Engineer: The target is the putative N-acetyltransferase YsnE from Pseudomonadota, or possibly one domain of it, and the binder is a 69-residue minibinder.

Target sequence: MEEALHIKQESPNQPDVMALISDLDAYQASLYPPEARYALDLASLSQPNVLFAVARDQQNKALGCGAIVLNDSYGEVKRLFVSPEARGQGVAQQLIATLETSAYQSGCRTLMLETGPYQPDAIAFYRKQGYGTCGPFGDYPDHPLSVFMSKYLD

Starting design: QKNSSKSSDLDDFEEFLEDFEEMLELAYKIFIFLISSPGFTEEKLEKFIEKFIESFIDLVEYYFEDDYQ

Folding the sequences together gives this model.
Amino acid sequence: MEEALHIKQESPNQPDVMALISDLDAYQASLYPPEARYALDLASLSQPNVLFAVARDQQNKALGCGAIVLNDSYGEVKRLFVSPEARGQGVAQQLIATLETSAYQSGCRTLMLETGPYQPDAIAFYRKQGYGTCGPFGDYPDHPLSVFMSKYLD
Amino acid sequence: QKNSSKSSDLDDFEEFLEDFEEMLELAYKIFIFLISSPGFTEEKLEKFIEKFIESFIDLVEYYFEDDYQ
Repeated sequence: MEEALHIKQESPNQPDVMALISDLDAYQASLYPPEARYALDLASLSQPNVLFAVARDQQNKALGCGAIVLNDSYGEVKRLFVSPEARGQGVAQQLIATLETSAYQSGCRTLMLETGPYQPDAIAFYRKQGYGTCGPFGDYPDHPLSVFMSKYLD
Repeated sequence: QKNSSKSSDLDDFEEFLEDFEEMLELAYKIFIFLISSPGFTEEKLEKFIEKFIESFIDLVEYYFEDDYQ
């Protein structure tokens, strides 16, 4: 295996991971106005109820990251991002599969996410991972720039 | 006449068409929201059109990008 991935839970408070998150923020800002963005800050990503994972190559370069925020009733997928240089290698699929396994092991049985209509590739990706369109959840408003998806585990 | 070379290619094209139809439905909802807003401008419409085109390209690349390139 020449390009083996190493995916594990890590702190988001690392310079290379913070750069990935900054790139994701810039990408989302290019697509959506502030009232349609629901970014989680670094302090929130560092809380005990957050499963945060990083995918790295054999040279320990950060290729992507993602999180599941565990709540009482569901886990929310957030901050899933893969650098453009690493796309087409199954990194996002392996990240979300790893996070889903960790969430399941923590007792989570429902996963939910918010994305947007300007990201049809993300919607198609989540659908291939078994997510389906649903209504708003938590404190999310029913906004035309939000698309909600959910998956039952097991 | 010509036979389909792969059934998986037909499945990808059919899935693409279903996702594209959903993208158009979402675009219609955004358009209605935009023109109903008190701050509507022609510049905001131009930005919406640009994002729609970029979204379409992203969807095409998701389904049909050649990994051999």

How does the starting design sit?

Analyst: The binder has two main helices, but the predictions give it no reliable placement on the target. All structures and outcomes here, including changes in binding, are computed rather than measured. Each variant is built on the best design so far, the incumbent, and compared with it.

Engineer: What happens with glutamate in place of the binder's Leu59?

Analyst: Leu59, on the second helix, has no known partner on the target. The variant ranks worse, and its placement is just as uncertain. Trading a hydrophobic side chain for a charged one could cost packing, but no contacts confirm that.

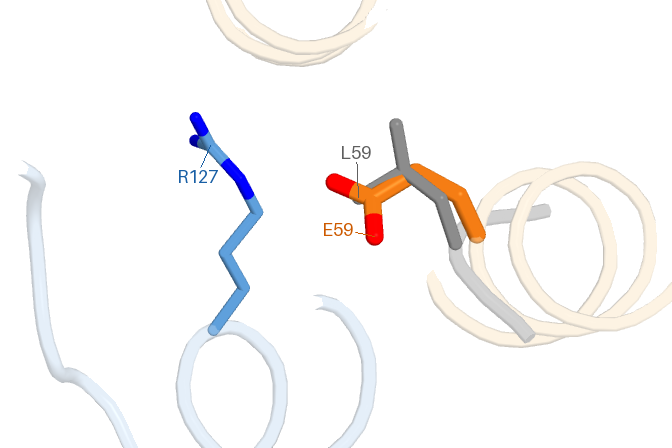
Glutamate in place of Leu59 near target Arg127, with the old binder overlaid on the new pose, the old side chain gray, the new one orange and target residues blue. Here and below, any dashes link polar atoms that lie close in one sampled model; the description keeps to bonds found in a majority of the models.

Engineer: What about isoleucine in place of Phe48, with tyrosine in place of Ser55?

Analyst: Both are second-helix positions without established contacts. Predicted binding is reduced. One aromatic ring goes and another arrives, yet no dependable pose emerges to show which matters.

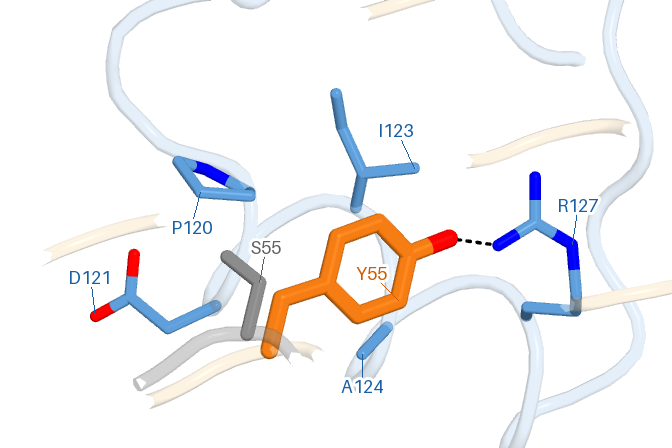
Tyrosine in place of Ser55, with target Pro120, Asp121, Ile123, Ala124 and Arg127.

Engineer: Suppose the second helix takes tyrosine in place of Asp58 and alanine in place of Leu59.

Analyst: Neither original residue can be assigned a partner. The pair is expected to hurt. It removes a negative charge and shortens the neighboring hydrophobic side chain, but with the binder still unplaced, the cause is unclear.

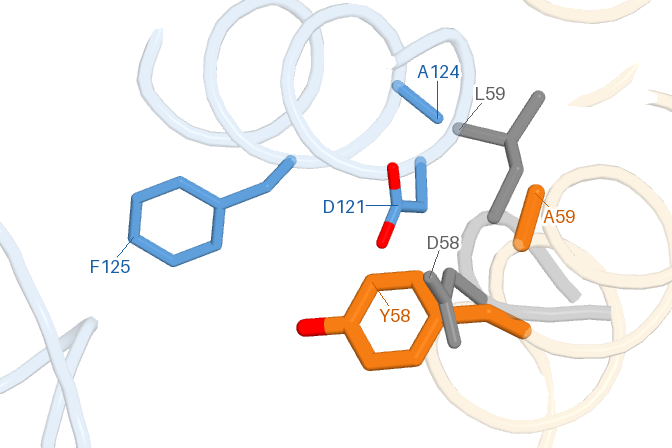
Tyrosine in place of Asp58 and alanine in place of Leu59, with target Asp121, Ala124 and Phe125.

Engineer: And tyrosine in place of Asp19, plus glutamine in place of Tyr62?

Analyst: Asp19 is on the first helix and Tyr62 on the second, both with unknown contacts. This variant scores below the incumbent. Its position is unresolved, so I can't separate losing the acid from moving the ring.

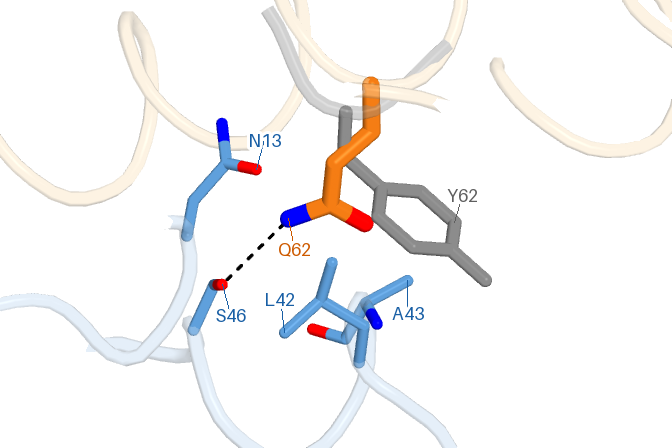
Glutamine in place of Tyr62, with target Asn13, Leu42, Ala43 and Ser46.

Engineer: How does tryptophan in place of Leu59 fare?

Analyst: What that leucine touches is still unknown. Predicted affinity decreases. Tryptophan offers much more nonpolar surface, but adding it here does not settle the binder onto a site.

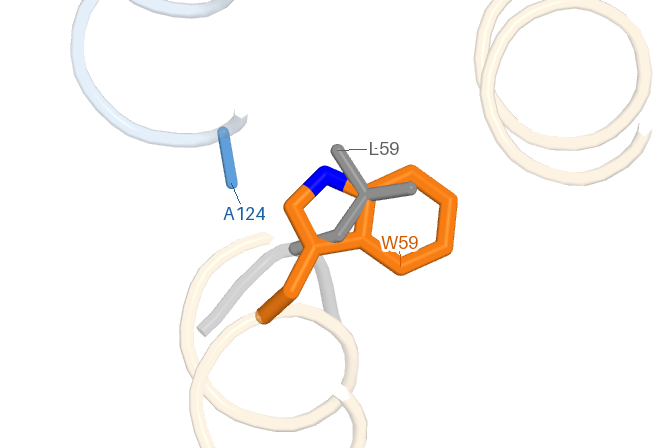
Tryptophan in place of Leu59, with target Ala124.

Engineer: What comes of lysine in place of Glu15 and serine in place of Glu22?

Analyst: These first-helix glutamates have no identified partners. The variant ranks worse. It makes the helix considerably less negative, though without a credible pose I can't tie the result to charge.

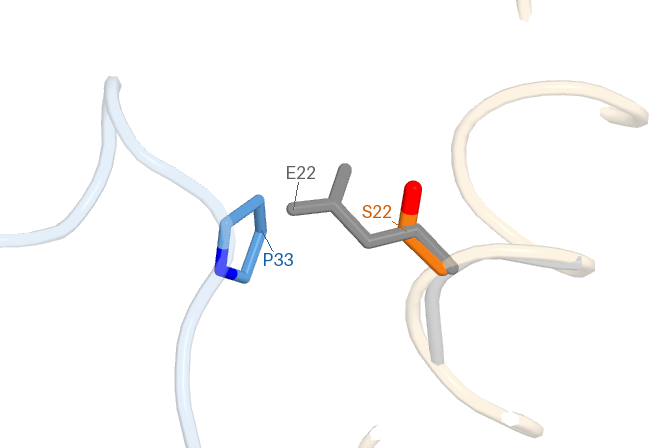
Serine in place of Glu22, with target Pro33.

Engineer: Take aspartate in place of Glu15, together with lysine in place of Tyr62.

Analyst: The incumbent shows nothing definite for either residue. Predicted binding is reduced. Aspartate keeps the charge on a shorter arm, while lysine swaps a ring for a flexible cation. No trustworthy interface appears to explain the result.

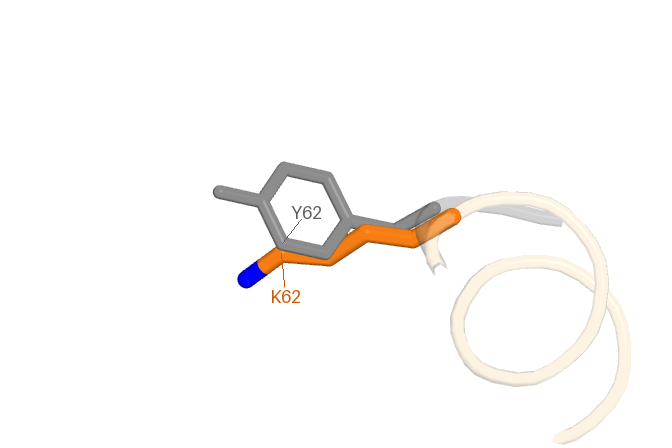
Lysine in place of Tyr62, with no target residue close enough to draw.

Engineer: What about isoleucine in place of Lys51 and proline in place of Ser55?

Analyst: They lie one turn apart on the second helix, with no assignable contacts. The combination is expected to hurt, and the pose remains uncertain. Proline lacks the backbone hydrogen that a helix needs and may distort this one, although its effect is not isolated.

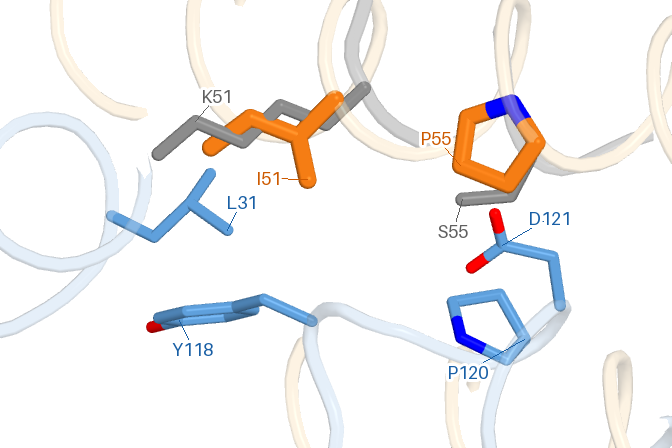
Isoleucine in place of Lys51 and proline in place of Ser55, with target Leu31, Tyr118, Pro120 and Asp121.

Engineer: And proline in place of Glu22, alongside threonine in place of Ser55?

Analyst: That changes a residue on each helix, neither with a known partner. The variant scores below the starting design and finds no definite seat. Proline could disrupt the first helix, but threonine may contribute too.

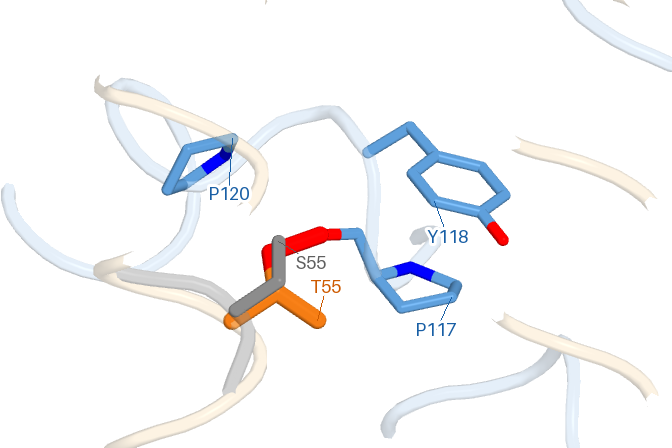
Threonine in place of Ser55, with target Pro117, Tyr118 and Pro120.

Engineer: How about isoleucine in place of Leu59 and phenylalanine in place of Tyr62?

Analyst: The contacts of both are undetermined. Predicted affinity decreases. These are conservative mutations, moving a branch point and removing a hydroxyl, and the unsettled pose offers no explanation.

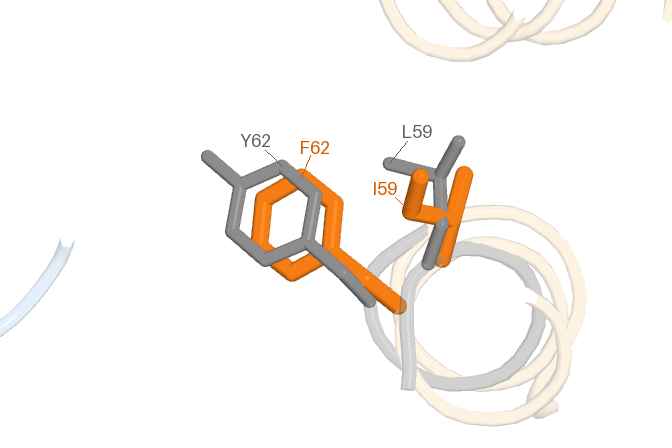
Isoleucine in place of Leu59 and phenylalanine in place of Tyr62, with no target residue close enough to draw.

Engineer: What does the first helix make of isoleucine in place of Glu15 and phenylalanine in place of Ile30?

Analyst: I can't name a partner for either original residue. The variant ranks worse. The helix becomes more hydrophobic without gaining a convincing position on the target.

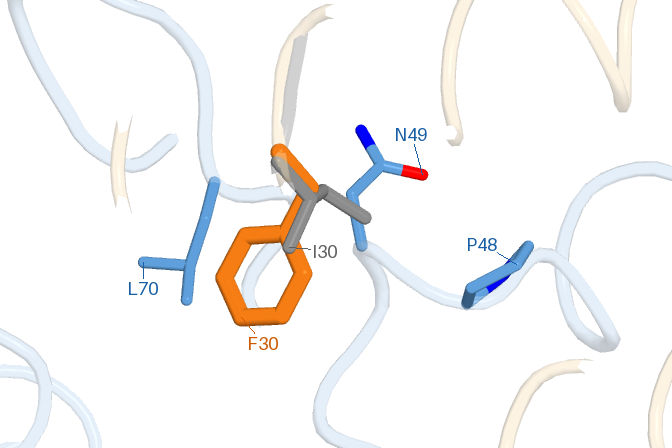
Phenylalanine in place of Ile30, with target Pro48, Asn49 and Leu70.

Engineer: Consider isoleucine in place of Leu26 with aspartate in place of Ser55.

Analyst: Leu26, on the first helix, has no defined contacts, nor does Ser55. Predicted binding is reduced. Both replacements favor helices less than leucine does, but placement stays ambiguous and the cause is unknown.

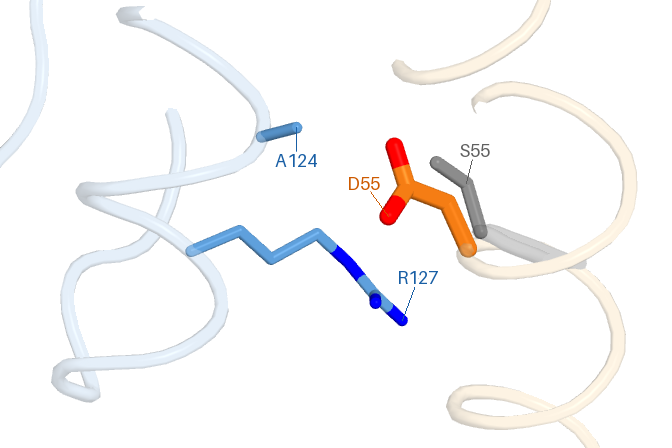
Aspartate in place of Ser55, with target Ala124 and Arg127.

Engineer: What happens with tryptophan in place of Phe33?

Analyst: Phe33 lies late in the first helix, with no established partner. Predicted affinity increases sharply, and this variant becomes the incumbent. The binder now has a well-defined pose, with Trp33 resting against His143, Pro144 and Leu145 in a target loop.

Since this is the only mutation, it earns the credit. Tryptophan's broad, flat double ring suits histidine and proline rings and the nonpolar side chain of leucine. It probably covers this loop more fully than phenylalanine can, anchoring the binder in one orientation.

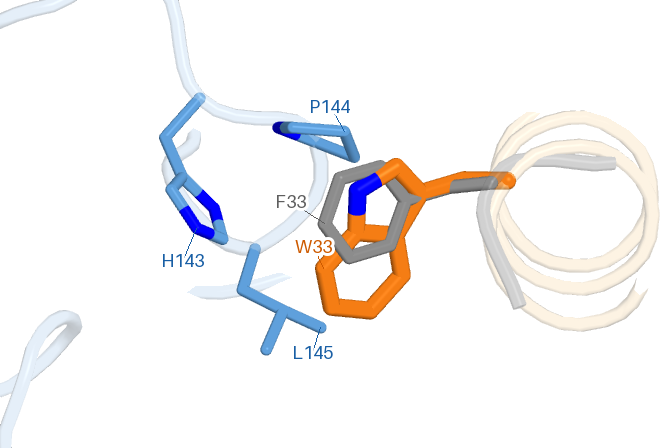
Tryptophan in place of Phe33, with target His143, Pro144 and Leu145.

Engineer: With Trp33 carried forward, what about phenylalanine in place of both Leu26 and Tyr62?

Analyst: Leu26 touches the target's Pro117 and Val147, while Tyr62 lies along a target helix, against Asp121, Ala124, Phe125 and Lys128. The variant scores above the incumbent, so both mutations stay.

Phe26 keeps the leucine's partners and also reaches target Ile123, suggesting that the larger ring fills this hydrophobic patch better. Phe62 meets the same residues as tyrosine did, so the hydroxyl looks dispensable. Elsewhere, the binder's Asp67 gains a backbone-to-backbone hydrogen bond with target Gly88, and the binder's Tyr63 loses contact with target Lys128. Neither mutation can be credited alone. Phe62 also appears in the earlier variant with Ile59, which ranks worse, so its value may depend on context.

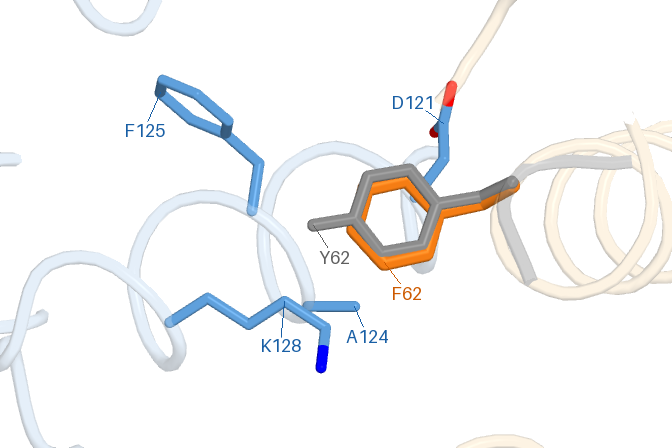
Phenylalanine in place of Tyr62, with target Asp121, Ala124, Phe125 and Lys128.

Engineer: And arginine in place of Phe62?

Analyst: That ring sits against the target's Asp121, Ala124, Phe125 and Lys128. The variant ranks far worse, and Phe62 is retained. The binder no longer has a reliable pose, even with Trp33 present.

Arginine might seem a good partner for Asp121, but it gives up the aromatic ring beside Ala124 and Phe125 and would bring positive charge near Lys128. The likely lesson is that this spot needs nonpolar packing. The earlier glutamine and lysine variants agree, though each has another mutation and no firm pose.

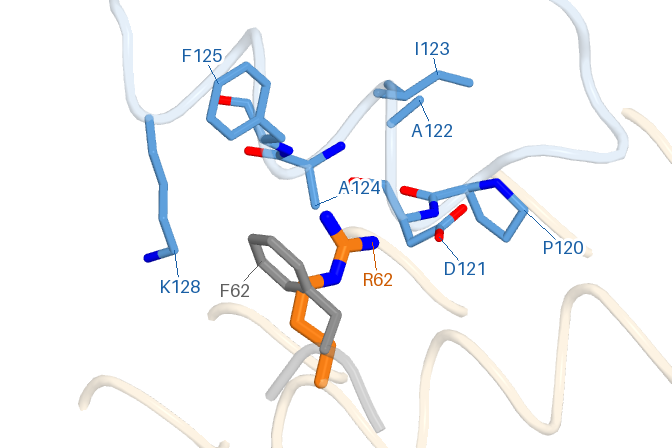
Arginine in place of Phe62, overlaid on the earlier design's pose, with target residues including Asp121, Ala124, Phe125 and Lys128.

Engineer: What about leucine in place of Lys51 and glycine in place of Ser55?

Analyst: Lys51 contacts the target's Leu31 and Tyr118 and hydrogen-bonds to the Leu31 backbone. Ser55 contacts the target's Tyr118 and Pro120 and hydrogen-bonds to the Tyr118 backbone. Predicted binding is improved, and this pair joins the incumbent.

Both hydrogen bonds disappear. Leu51 still lies against Leu31 and Tyr118, while Gly55 only grazes Tyr118 and Pro120. The binder's Phe26 also loses target Ile123, and the bond from its Asp67 to target Gly88 goes, so the contacts alone don't explain the gain. Leucine may suit those hydrophobic neighbors better than a charged lysine, and glycine may let the helix approach more closely, but the two effects aren't separated.

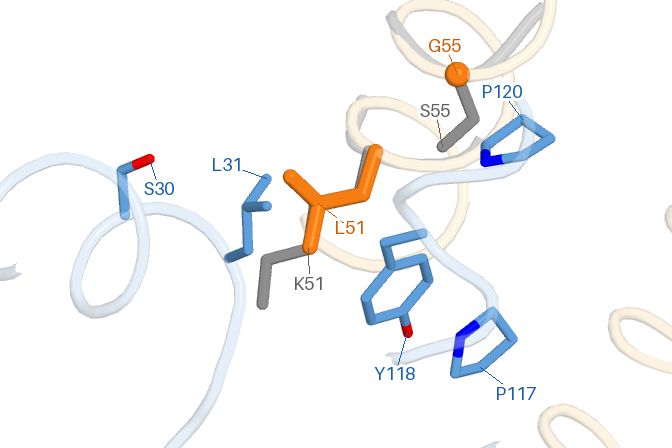
Leucine in place of Lys51 and glycine in place of Ser55, with target Ser30, Leu31, Pro117, Tyr118 and Pro120.

Engineer: How do serine in place of Gln1 and leucine in place of Asp9 fare?

Analyst: Gln1 is in the binder's opening loop and Asp9 is early in the first helix, and neither touches the target consistently. Predicted binding is essentially unchanged, so the incumbent stands. The replacements make no steady contacts either, which probably explains the result. A hydrogen bond appears between binder Glu22 and target Thr133, without evident benefit.

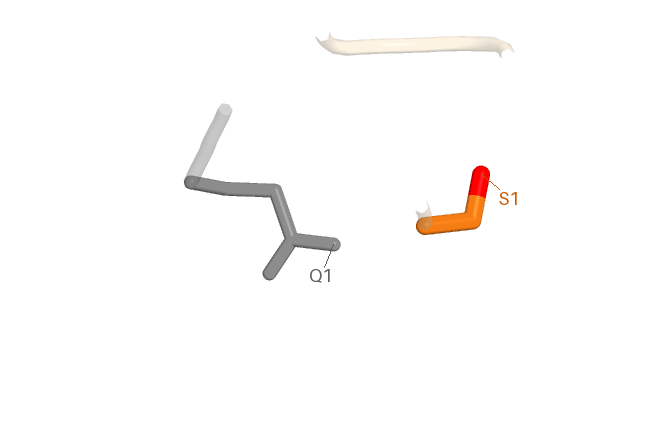
Serine in place of Gln1, with no target residue close enough to draw.

Engineer: And histidine in place of Met23?

Analyst: Met23, on the first helix, rests against target Pro120. The variant scores about level with the incumbent, and methionine stays. His23 keeps that contact and adds a hydrogen bond to the backbone of target Pro117. The cost of taking a polar ring away from water may offset the new bond.

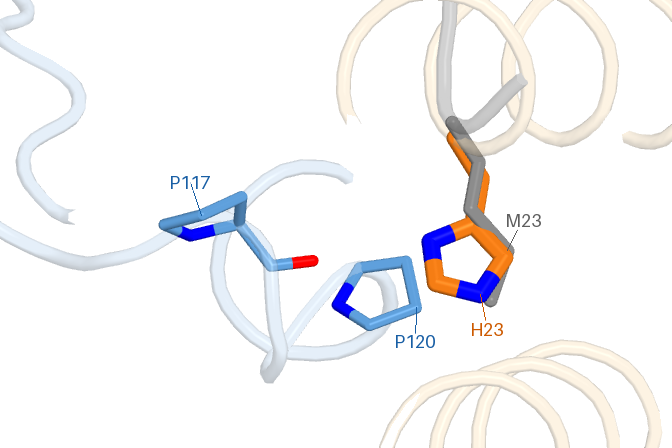
Histidine in place of Met23, with target Pro117 and Pro120.

Engineer: Which design is best overall?

Analyst: The one carrying Phe26, Trp33, Leu51, Gly55 and Phe62. It ranks far better than the starting design and has a confidently predicted interface.

Final design: QKNSSKSSDLDDFEEFLEDFEEMLEFAYKIFIWLISSPGFTEEKLEKFIELFIEGFIDLVEFYFEDDYQ

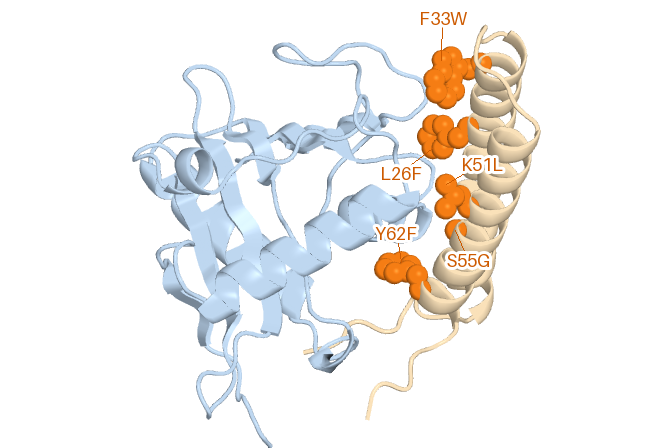
The whole final complex, with the target pale blue, the binder pale orange and the side chains that differ from the start as orange spheres.

Engineer: So what does this target want from a binder?

Analyst: The predictions favor a hydrophobic face spanning both helices, with an aromatic residue toward each end. The clearest evidence is for tryptophan at binder position 33, against the target loop from His143 to Leu145, and for an aromatic ring at 62, beside target Ala124 and Phe125.

Between them, the binder's Phe26 meets target Pro117 and Val147, and its Ile30 meets Pro117, Tyr118 and Leu145. Its Phe48 and Leu51 gather around target Tyr118, with Leu51 also reaching Leu31. Its Met23 and Leu59 cover target Pro120, and its Tyr63 touches Ala124. Glycine at 55 is favored together with Leu51.

Acidic side chains complement the target's basic ones: binder Glu15 forms a salt bridge with Lys128, and Asp19 and Glu22 with Arg127. Binder Asp58 sits near the like-charged target Asp121, a possible weakness, though no variant tests it alone. The predictions argue most strongly against arginine at 62 and give no encouragement to proline within the helices. They also show no gain from the mutations near the binder's N-terminus, or from an extra hydrogen bond at 23.